# Side-chain replacements in a minibinder against a TetR family regulator

The target is a TetR family transcriptional regulator from a Myxococcales bacterium.

Target sequence: MARQWVARPPPTGRRRAMPDHTEHPRRLIILRAAERLFAHYGPTKTTVADIARQASVGVGTVYLEFSSKDAILAELATSRHQQILDLIQRAARETGDNHPARLRAVLDARVQAFLSQQEGGAHASDLLHCVCPAIARAWEAYQRAERDLLTQLIREGVEAGAFVSDDPAHTAATILDAYTCFAPPLLFHRDHDRLPHDLAQLHRLILQGLVFRDDVSSL

Starting binder sequence: SRRVDRRFIRLVVRIIGFQIREFPRIEKGSGDDSDENRVLAEHFRQALSRLARRLQRYARRERRDRR

The predicted pose of the binder on its target:
Amino acid sequence: MARQWVARPPPTGRRRAMPDHTEHPRRLIILRAAERLFAHYGPTKTTVADIARQASVGVGTVYLEFSSKDAILAELATSRHQQILDLIQRAARETGDNHPARLRAVLDARVQAFLSQQEGGAHASDLLHCVCPAIARAWEAYQRAERDLLTQLIREGVEAGAFVSDDPAHTAATILDAYTCFAPPLLFHRDHDRLPHDLAQLHRLILQGLVFRDDVSSL
Amino acid sequence: SRRVDRRFIRLVVRIIGFQIREFPRIEKGSGDDSDENRVLAEHFRQALSRLARRLQRYARRERRDRR
């Protein structure tokens, strides 16, 4: 059952405050409040005043921690992108030294991690794709990081004799372009019933082109 | 490297074919929202454009190798 987050006034009564000697507890409270509101109402309809109210802090306190709503959006987007990178890296580590299976597992984990960003409200995935310049810059940084990860996976496969590529970075970028229909925003408009089958077809196509084959064995 | 180049070119051509078959199905899934369909089409066109430029890289290398 998907959870739907609905913004509410804070409960009446005393708020528990984090001590100032800890790392930025007000910053985390503000980020959590903003994430809830953005997931439910979207970035456009959410104001800094709304965030302050949800976090039970003054508007001035929000501005002490963040220069703007865009700064809050950028940090939330970056945090979600780091979660995606962590999941992808975990998939690579857990698969071990089977290079084709590892690449497939990473690409599967990537799709699943993108889909998980729809949780929390009707606008939850807006942090992945938005016309906001701050989110677009965060997305570009994420895209560089995921490209570097795939480049390393392909390079390792080439060094092990599992893959054929004379330019692993170029190959990684090409693979990511191939998966455009399995990334935001196109991913979120796909038929979910067909998604596993369509994804598997692209995996086979990519691996057939990348995996080394001994021509003698084909006789 | 010419075998590697031909292998990679074949892969890119097949990727483009896959993308062309997939997009109409995604467009149908988005419904009749013309602004949303325009955004989706632009993402798709940009991806195809990047893939096409990768083929041009190998066309330039092929011409140099003949000289």

All structures and outcomes below are computed predictions, not measurements, and real binding may differ.

## Trial 1

The binder replacement L51→F is predicted to be strongly deleterious. In the starting design, L51 on helix 2 rests against target D177; with phenylalanine there, the binder has no reliably predicted placement. A rigid aromatic ring may be too bulky for the space that leucine fills. The starting design remains the incumbent.

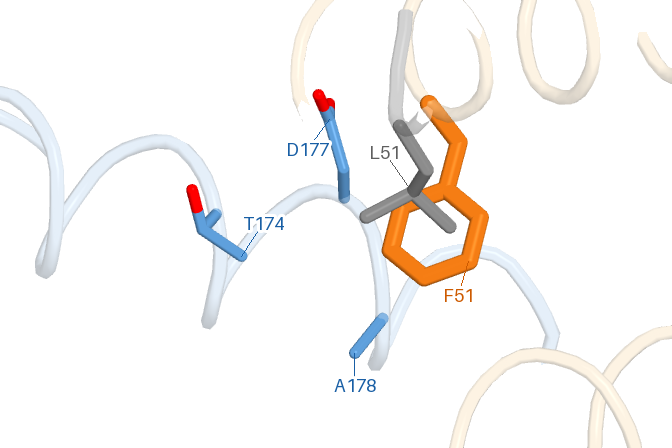
L51→F near target T174, D177 and A178, with the old side chain in gray, the new one in orange and target residues in blue. Only one of the repeated predictions is pictured each time, with dashes for its possible hydrogen bonds; some don't hold up in repeat predictions, and the text doesn't count them.

## Trial 2

R3→A + F8→R + R14→A + L40→V underperforms badly in silico and is discarded. In the incumbent, binder F8 lies against target H170, T171 and T174, binder R14 against target L205, and binder L40 against target P185, L186 and H189. Binder R3 has no stable partner. The variant's binding mode is uncertain. Lost packing on both helices is a plausible cause, although no single replacement can be blamed.

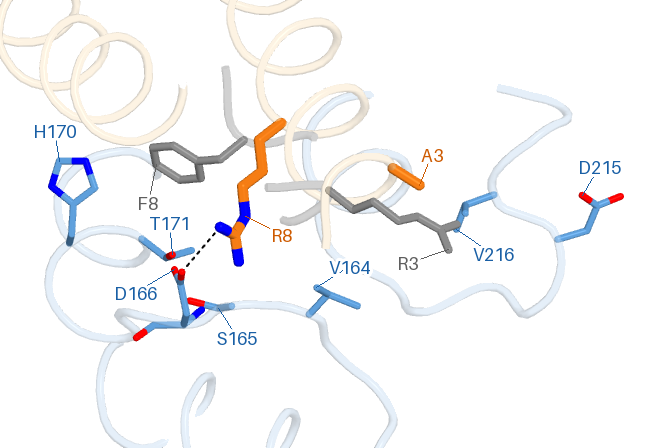
F8→R and R3→A, with target residues including V164, D166, H170 and T171.

## Trial 3

F8→H + R25→L + F44→Y + R54→D comes out far behind in the prediction, so the incumbent stands. Binder R54 hydrogen-bonds to target H170 and T174 and forms a salt bridge with target D177, which an aspartate would probably repel. The set also removes the charge pairing binder R25 with target D198, and adds polarity at F8 and at F44, which grazes target C181 and L186. No dependable complex emerges, and these effects cannot be separated.

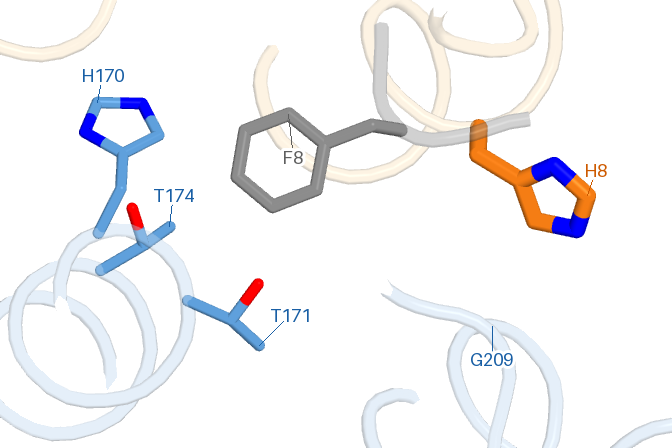
F8→H superposed on the incumbent's pose, with target H170, T171, T174 and G209.

## Trial 4

R3→F + F8→I + R50→S + R54→Q gives a much poorer predicted binder and is not kept. Binder R50 and R54, a turn apart on helix 2, both form salt bridges with target D177. Neutral serine and glutamine cannot supply that attraction, and isoleucine lacks the flat face of binder F8. Either loss could explain why the variant fails to dock convincingly.

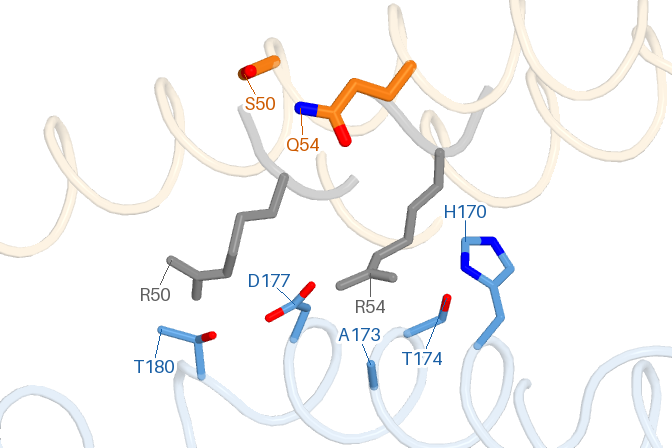
R54→Q and R50→S overlaid on the incumbent's pose, with target H170, A173, T174, D177 and T180.

## Trial 5

L11→R + G29→H + R54→F is predicted to be highly damaging, leaving the incumbent in place. Binder L11 on helix 1 occupies a nonpolar patch formed by target L205, I206 and G209, whereas binder G29 only brushes target H189. The variant, whose position is unresolved, brings a charge to that patch and gives up the polar interactions of binder R54. Both may contribute.

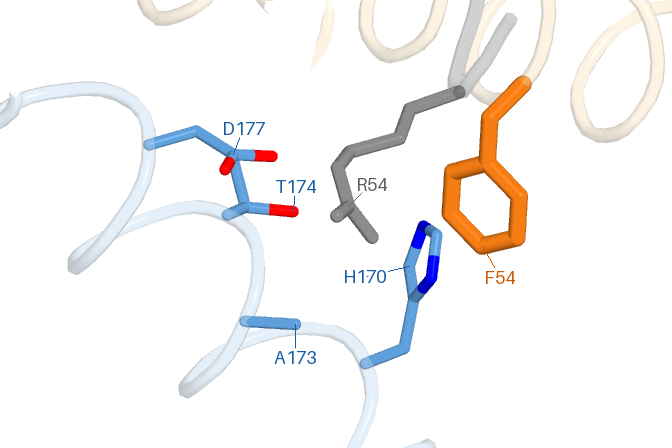
R54→F superposed on the incumbent's pose, beside target H170, A173, T174 and D177.

## Trial 6

L11→R alone also falls far behind in the prediction and is dropped. This replacement is therefore enough to abolish a well-defined complex, even with binder R54 intact. The likely reason is that the surface around target L205 and I206 suits a hydrophobic side chain and offers little compensation for stripping water from a charged one.

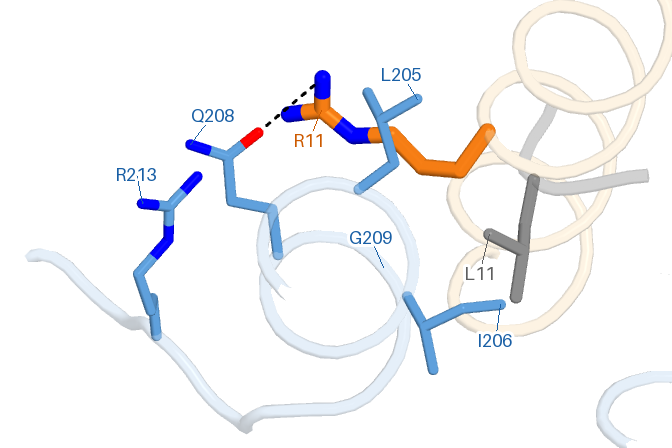
L11→R with target L205, I206, Q208, G209 and R213.

## Trial 7

R3→N + E22→K + R25→Y + R54→M underperforms the incumbent by a wide margin in silico and is set aside. The set removes the salt bridges from binder E22, R25 and R54 to target R190, D198 and D177, respectively. Lysine would also bring a positive charge near target R190. Poorer charge matching is a reasonable inference, but the variant has no trustworthy pose to confirm it.

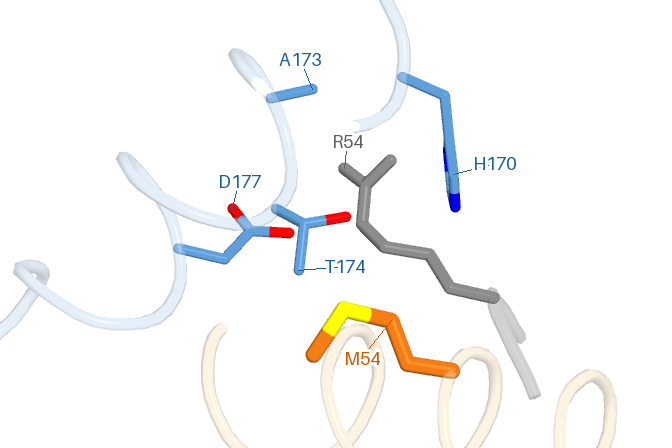
R54→M with target H170, A173, T174 and D177.

## Trial 8

Y58→H is predicted to be severely deleterious and is not retained. Binder Y58, late in helix 2, leans on target H170, whereas the smaller histidine makes no lasting contact. Helix 1 loosens too: binder R7 loses its hydrogen bond to the backbone of target G209, and binder F8 and F18 lose their packing against target T171 and Q201, respectively. The tyrosine may thus help to seat the whole binder.

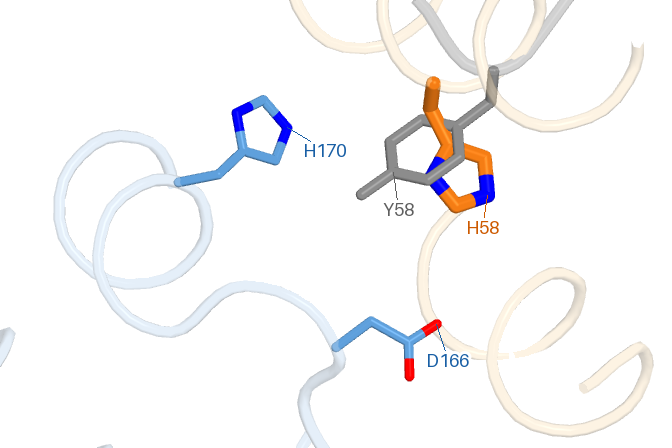
Y58→H beside target D166 and H170.

## Trial 9

D5→V is predicted to be beneficial and becomes the incumbent. Binder D5, early in helix 1, holds a negative charge close to target D166. Valine makes only glancing contact there, while binder Y58 gains a hydrogen bond to the same aspartate. The benefit probably reflects relief of repulsion and this new bond more than any packing by valine.

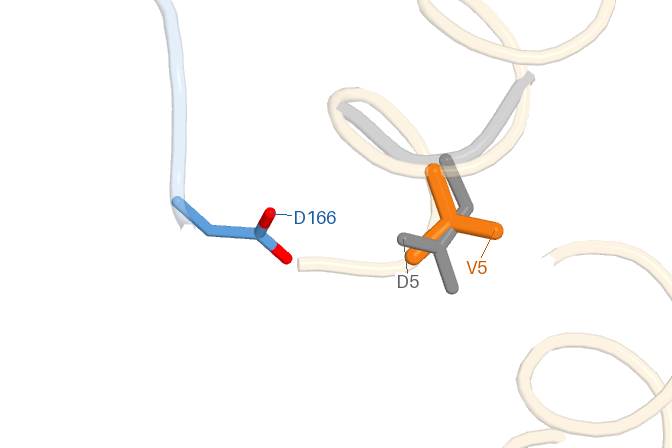
D5→V beside target D166.

## Trial 10

L11→M + E22→R + L51→M + Y58→W is a far poorer predicted binder than the new incumbent and is discarded. Arginine would turn the salt bridge between binder E22 and target R190 into a pairing of like charges. Tryptophan lacks the hydroxyl with which binder Y58 presumably bonds to target D166, and flexible methionines take the place of packed leucines. With the bound arrangement uncertain, the share of each is unknown.

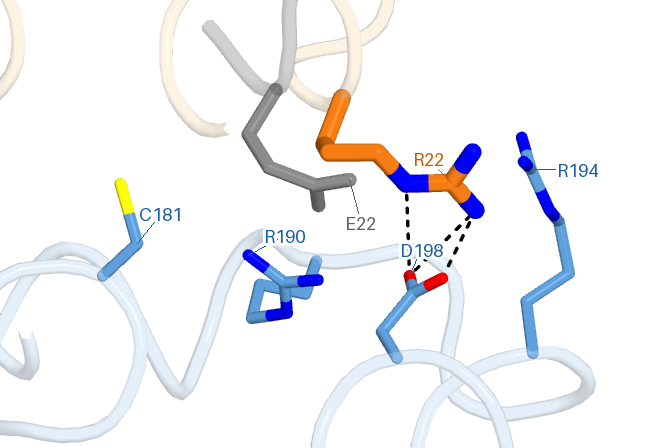
E22→R with target C181, R190, R194 and D198.

## Trial 11

E22→Q + P24→A + G29→H outperforms the incumbent in silico, and all three replacements are carried forward. Binder E22 pairs with target R190 but also lies near the acidic target D198. Neutral glutamine hydrogen-bonds to that arginine and packs against target C181 and D198, presumably without the repulsion.

Binder H29 reaches target R190 and D191 and hydrogen-bonds to the backbone of the former, where glycine has no steady contact. Binder A24 does not engage the target, although removing proline may stabilize helix 1. Elsewhere, binder Q19 gains packing against target A178, and binder L11 loses it against target I206. The improvement belongs to the set as a whole.

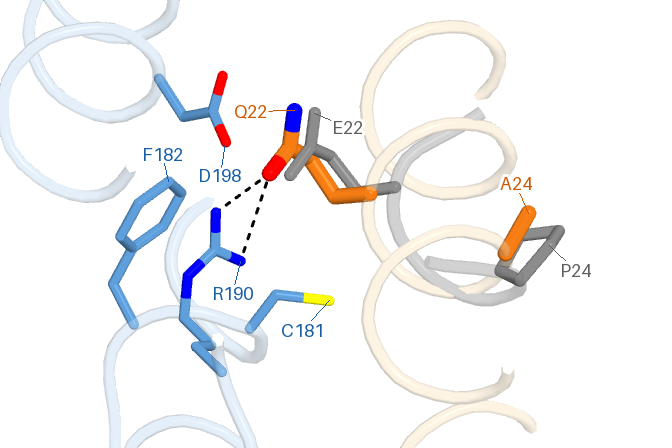
E22→Q and P24→A, with target C181, F182, R190 and D198.

## Trial 12

V39→L is predicted to be neutral, and the incumbent is unchanged. Neither side chain at this helix 2 position makes sustained contact with the target, consistent with a conservative exchange having little effect.

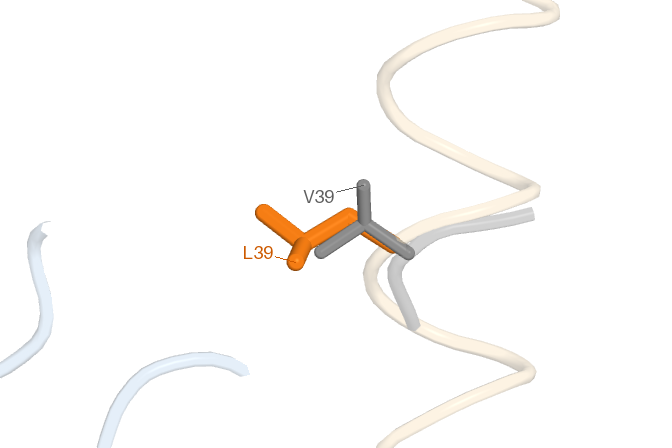
V39→L, with no target residue near enough to be drawn.

## Trial 13

R2→I + L11→F + S30→V + E36→L comes out ahead in the prediction and becomes the incumbent. Binder F11 keeps leucine's contacts with target L205 and G209 and regains target I206, suggesting that the patch accommodates a larger side chain if it is nonpolar. Binder L36 still rests on target H189, though without glutamate's hydrogen bond. Binder V30, like serine, merely skims that histidine, and position 2 remains unengaged. Binder Q19 loses its hydrogen bond to the backbone of target D177. Fuller packing at position 11 could explain the gain, but that replacement is not tested alone.

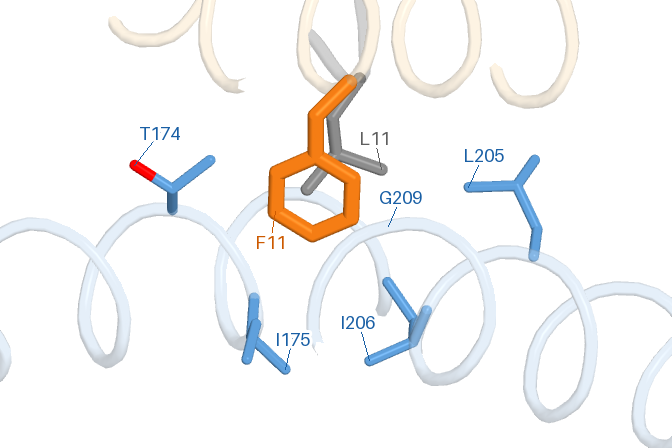
L11→F with target T174, I175, L205, I206 and G209.

## Trial 14

R57→E is predicted to be tolerated, with no clear gain, and is not adopted. In the incumbent, binder R57 lies against target H170 but no longer forms the starting design's salt bridge with target D167. Glutamate scarcely reaches the histidine, so this contact appears to matter little.

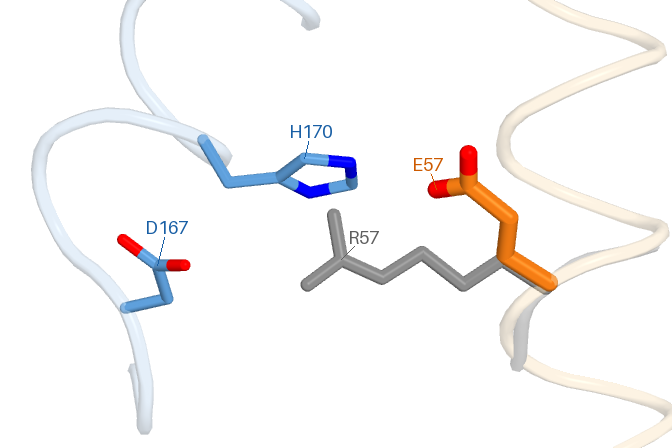
R57→E beside target D167 and H170.

## Trial 15

H29→Y comes out about level in the prediction, so histidine stays. Tyrosine loses the hydrogen bond to the backbone of target R190 but spreads across target H189 as well as R190 and D191. Broader packing on this loop may offset the lost bond.

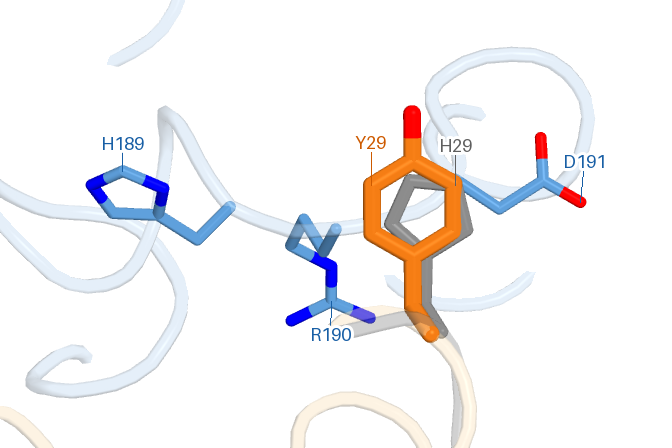
H29→Y with target H189, R190 and D191.

## Trial 16

R14→Q + I15→E + Q19→S + L36→N is predicted to be very damaging and is rejected. Binder I15 sits against target A178 and I206, where burying a carboxylate is probably costly. Shorter side chains could also forfeit the hydrogen bonds from binder R14 to target Q208 and from binder Q19 to the backbone of target A178, while asparagine offers target H189 less nonpolar surface. The variant cannot be placed with confidence, so the cause remains open.

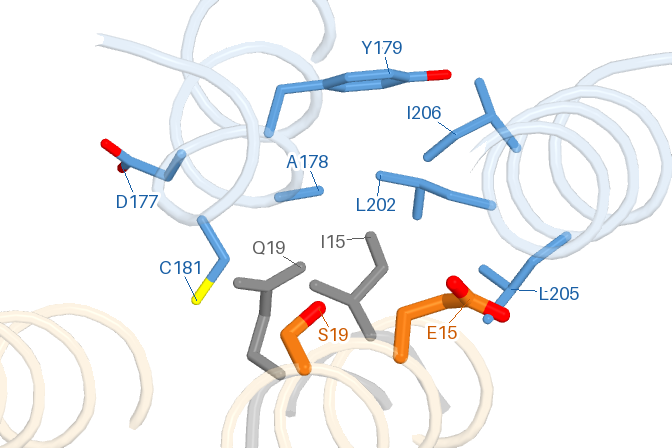
Q19→S and I15→E overlaid on the incumbent's pose, with target residues including D177, A178, L202 and I206.

## Final design and what the predictions favor

The best design is the incumbent from trial 13, a far better predicted binder than the start, with a confidently modelled interface. It carries R2→I + D5→V + L11→F + E22→Q + P24→A + G29→H + S30→V + E36→L.

Final binder sequence: SIRVVRRFIRFVVRIIGFQIRQFARIEKHVGDDSDLNRVLAEHFRQALSRLARRLQRYARRERRDRR

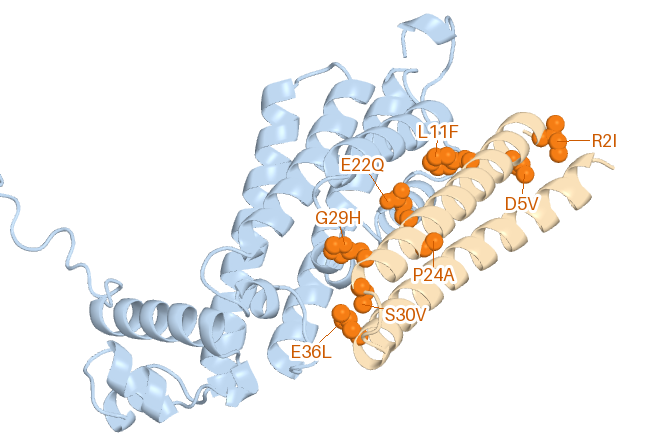
The final complex, with the target in pale blue, the binder in pale orange and side chains that differ from the start as orange spheres.

On helix 1, the predictions favor a hydrophobic stripe of binder F8, F11, I15 and F18 against target T174, A178, F182, L202, L205 and I206. Binder R7, R14 and Q19 border it with hydrogen bonds. Further along, the favored combination has a neutral hydrogen-bonding residue at position 22, between target R190 and D198, and histidine or tyrosine at position 29. Nonpolar binder F23, I26, L36 and L40 cover the region around target L186 and H189.

On helix 2, the favored designs keep arginines at 50 and 54 for target D177 and at 61 for target D166, along with leucine at 51 and tyrosine at 58. The clearest features to avoid, each isolated by a single replacement, are arginine at 11, phenylalanine at 51, histidine at 58 and aspartate at 5. Replacing binder F8 or R54, charging position 15 or making position 22 basic also accompanies large predicted losses, although these are tested only alongside other changes.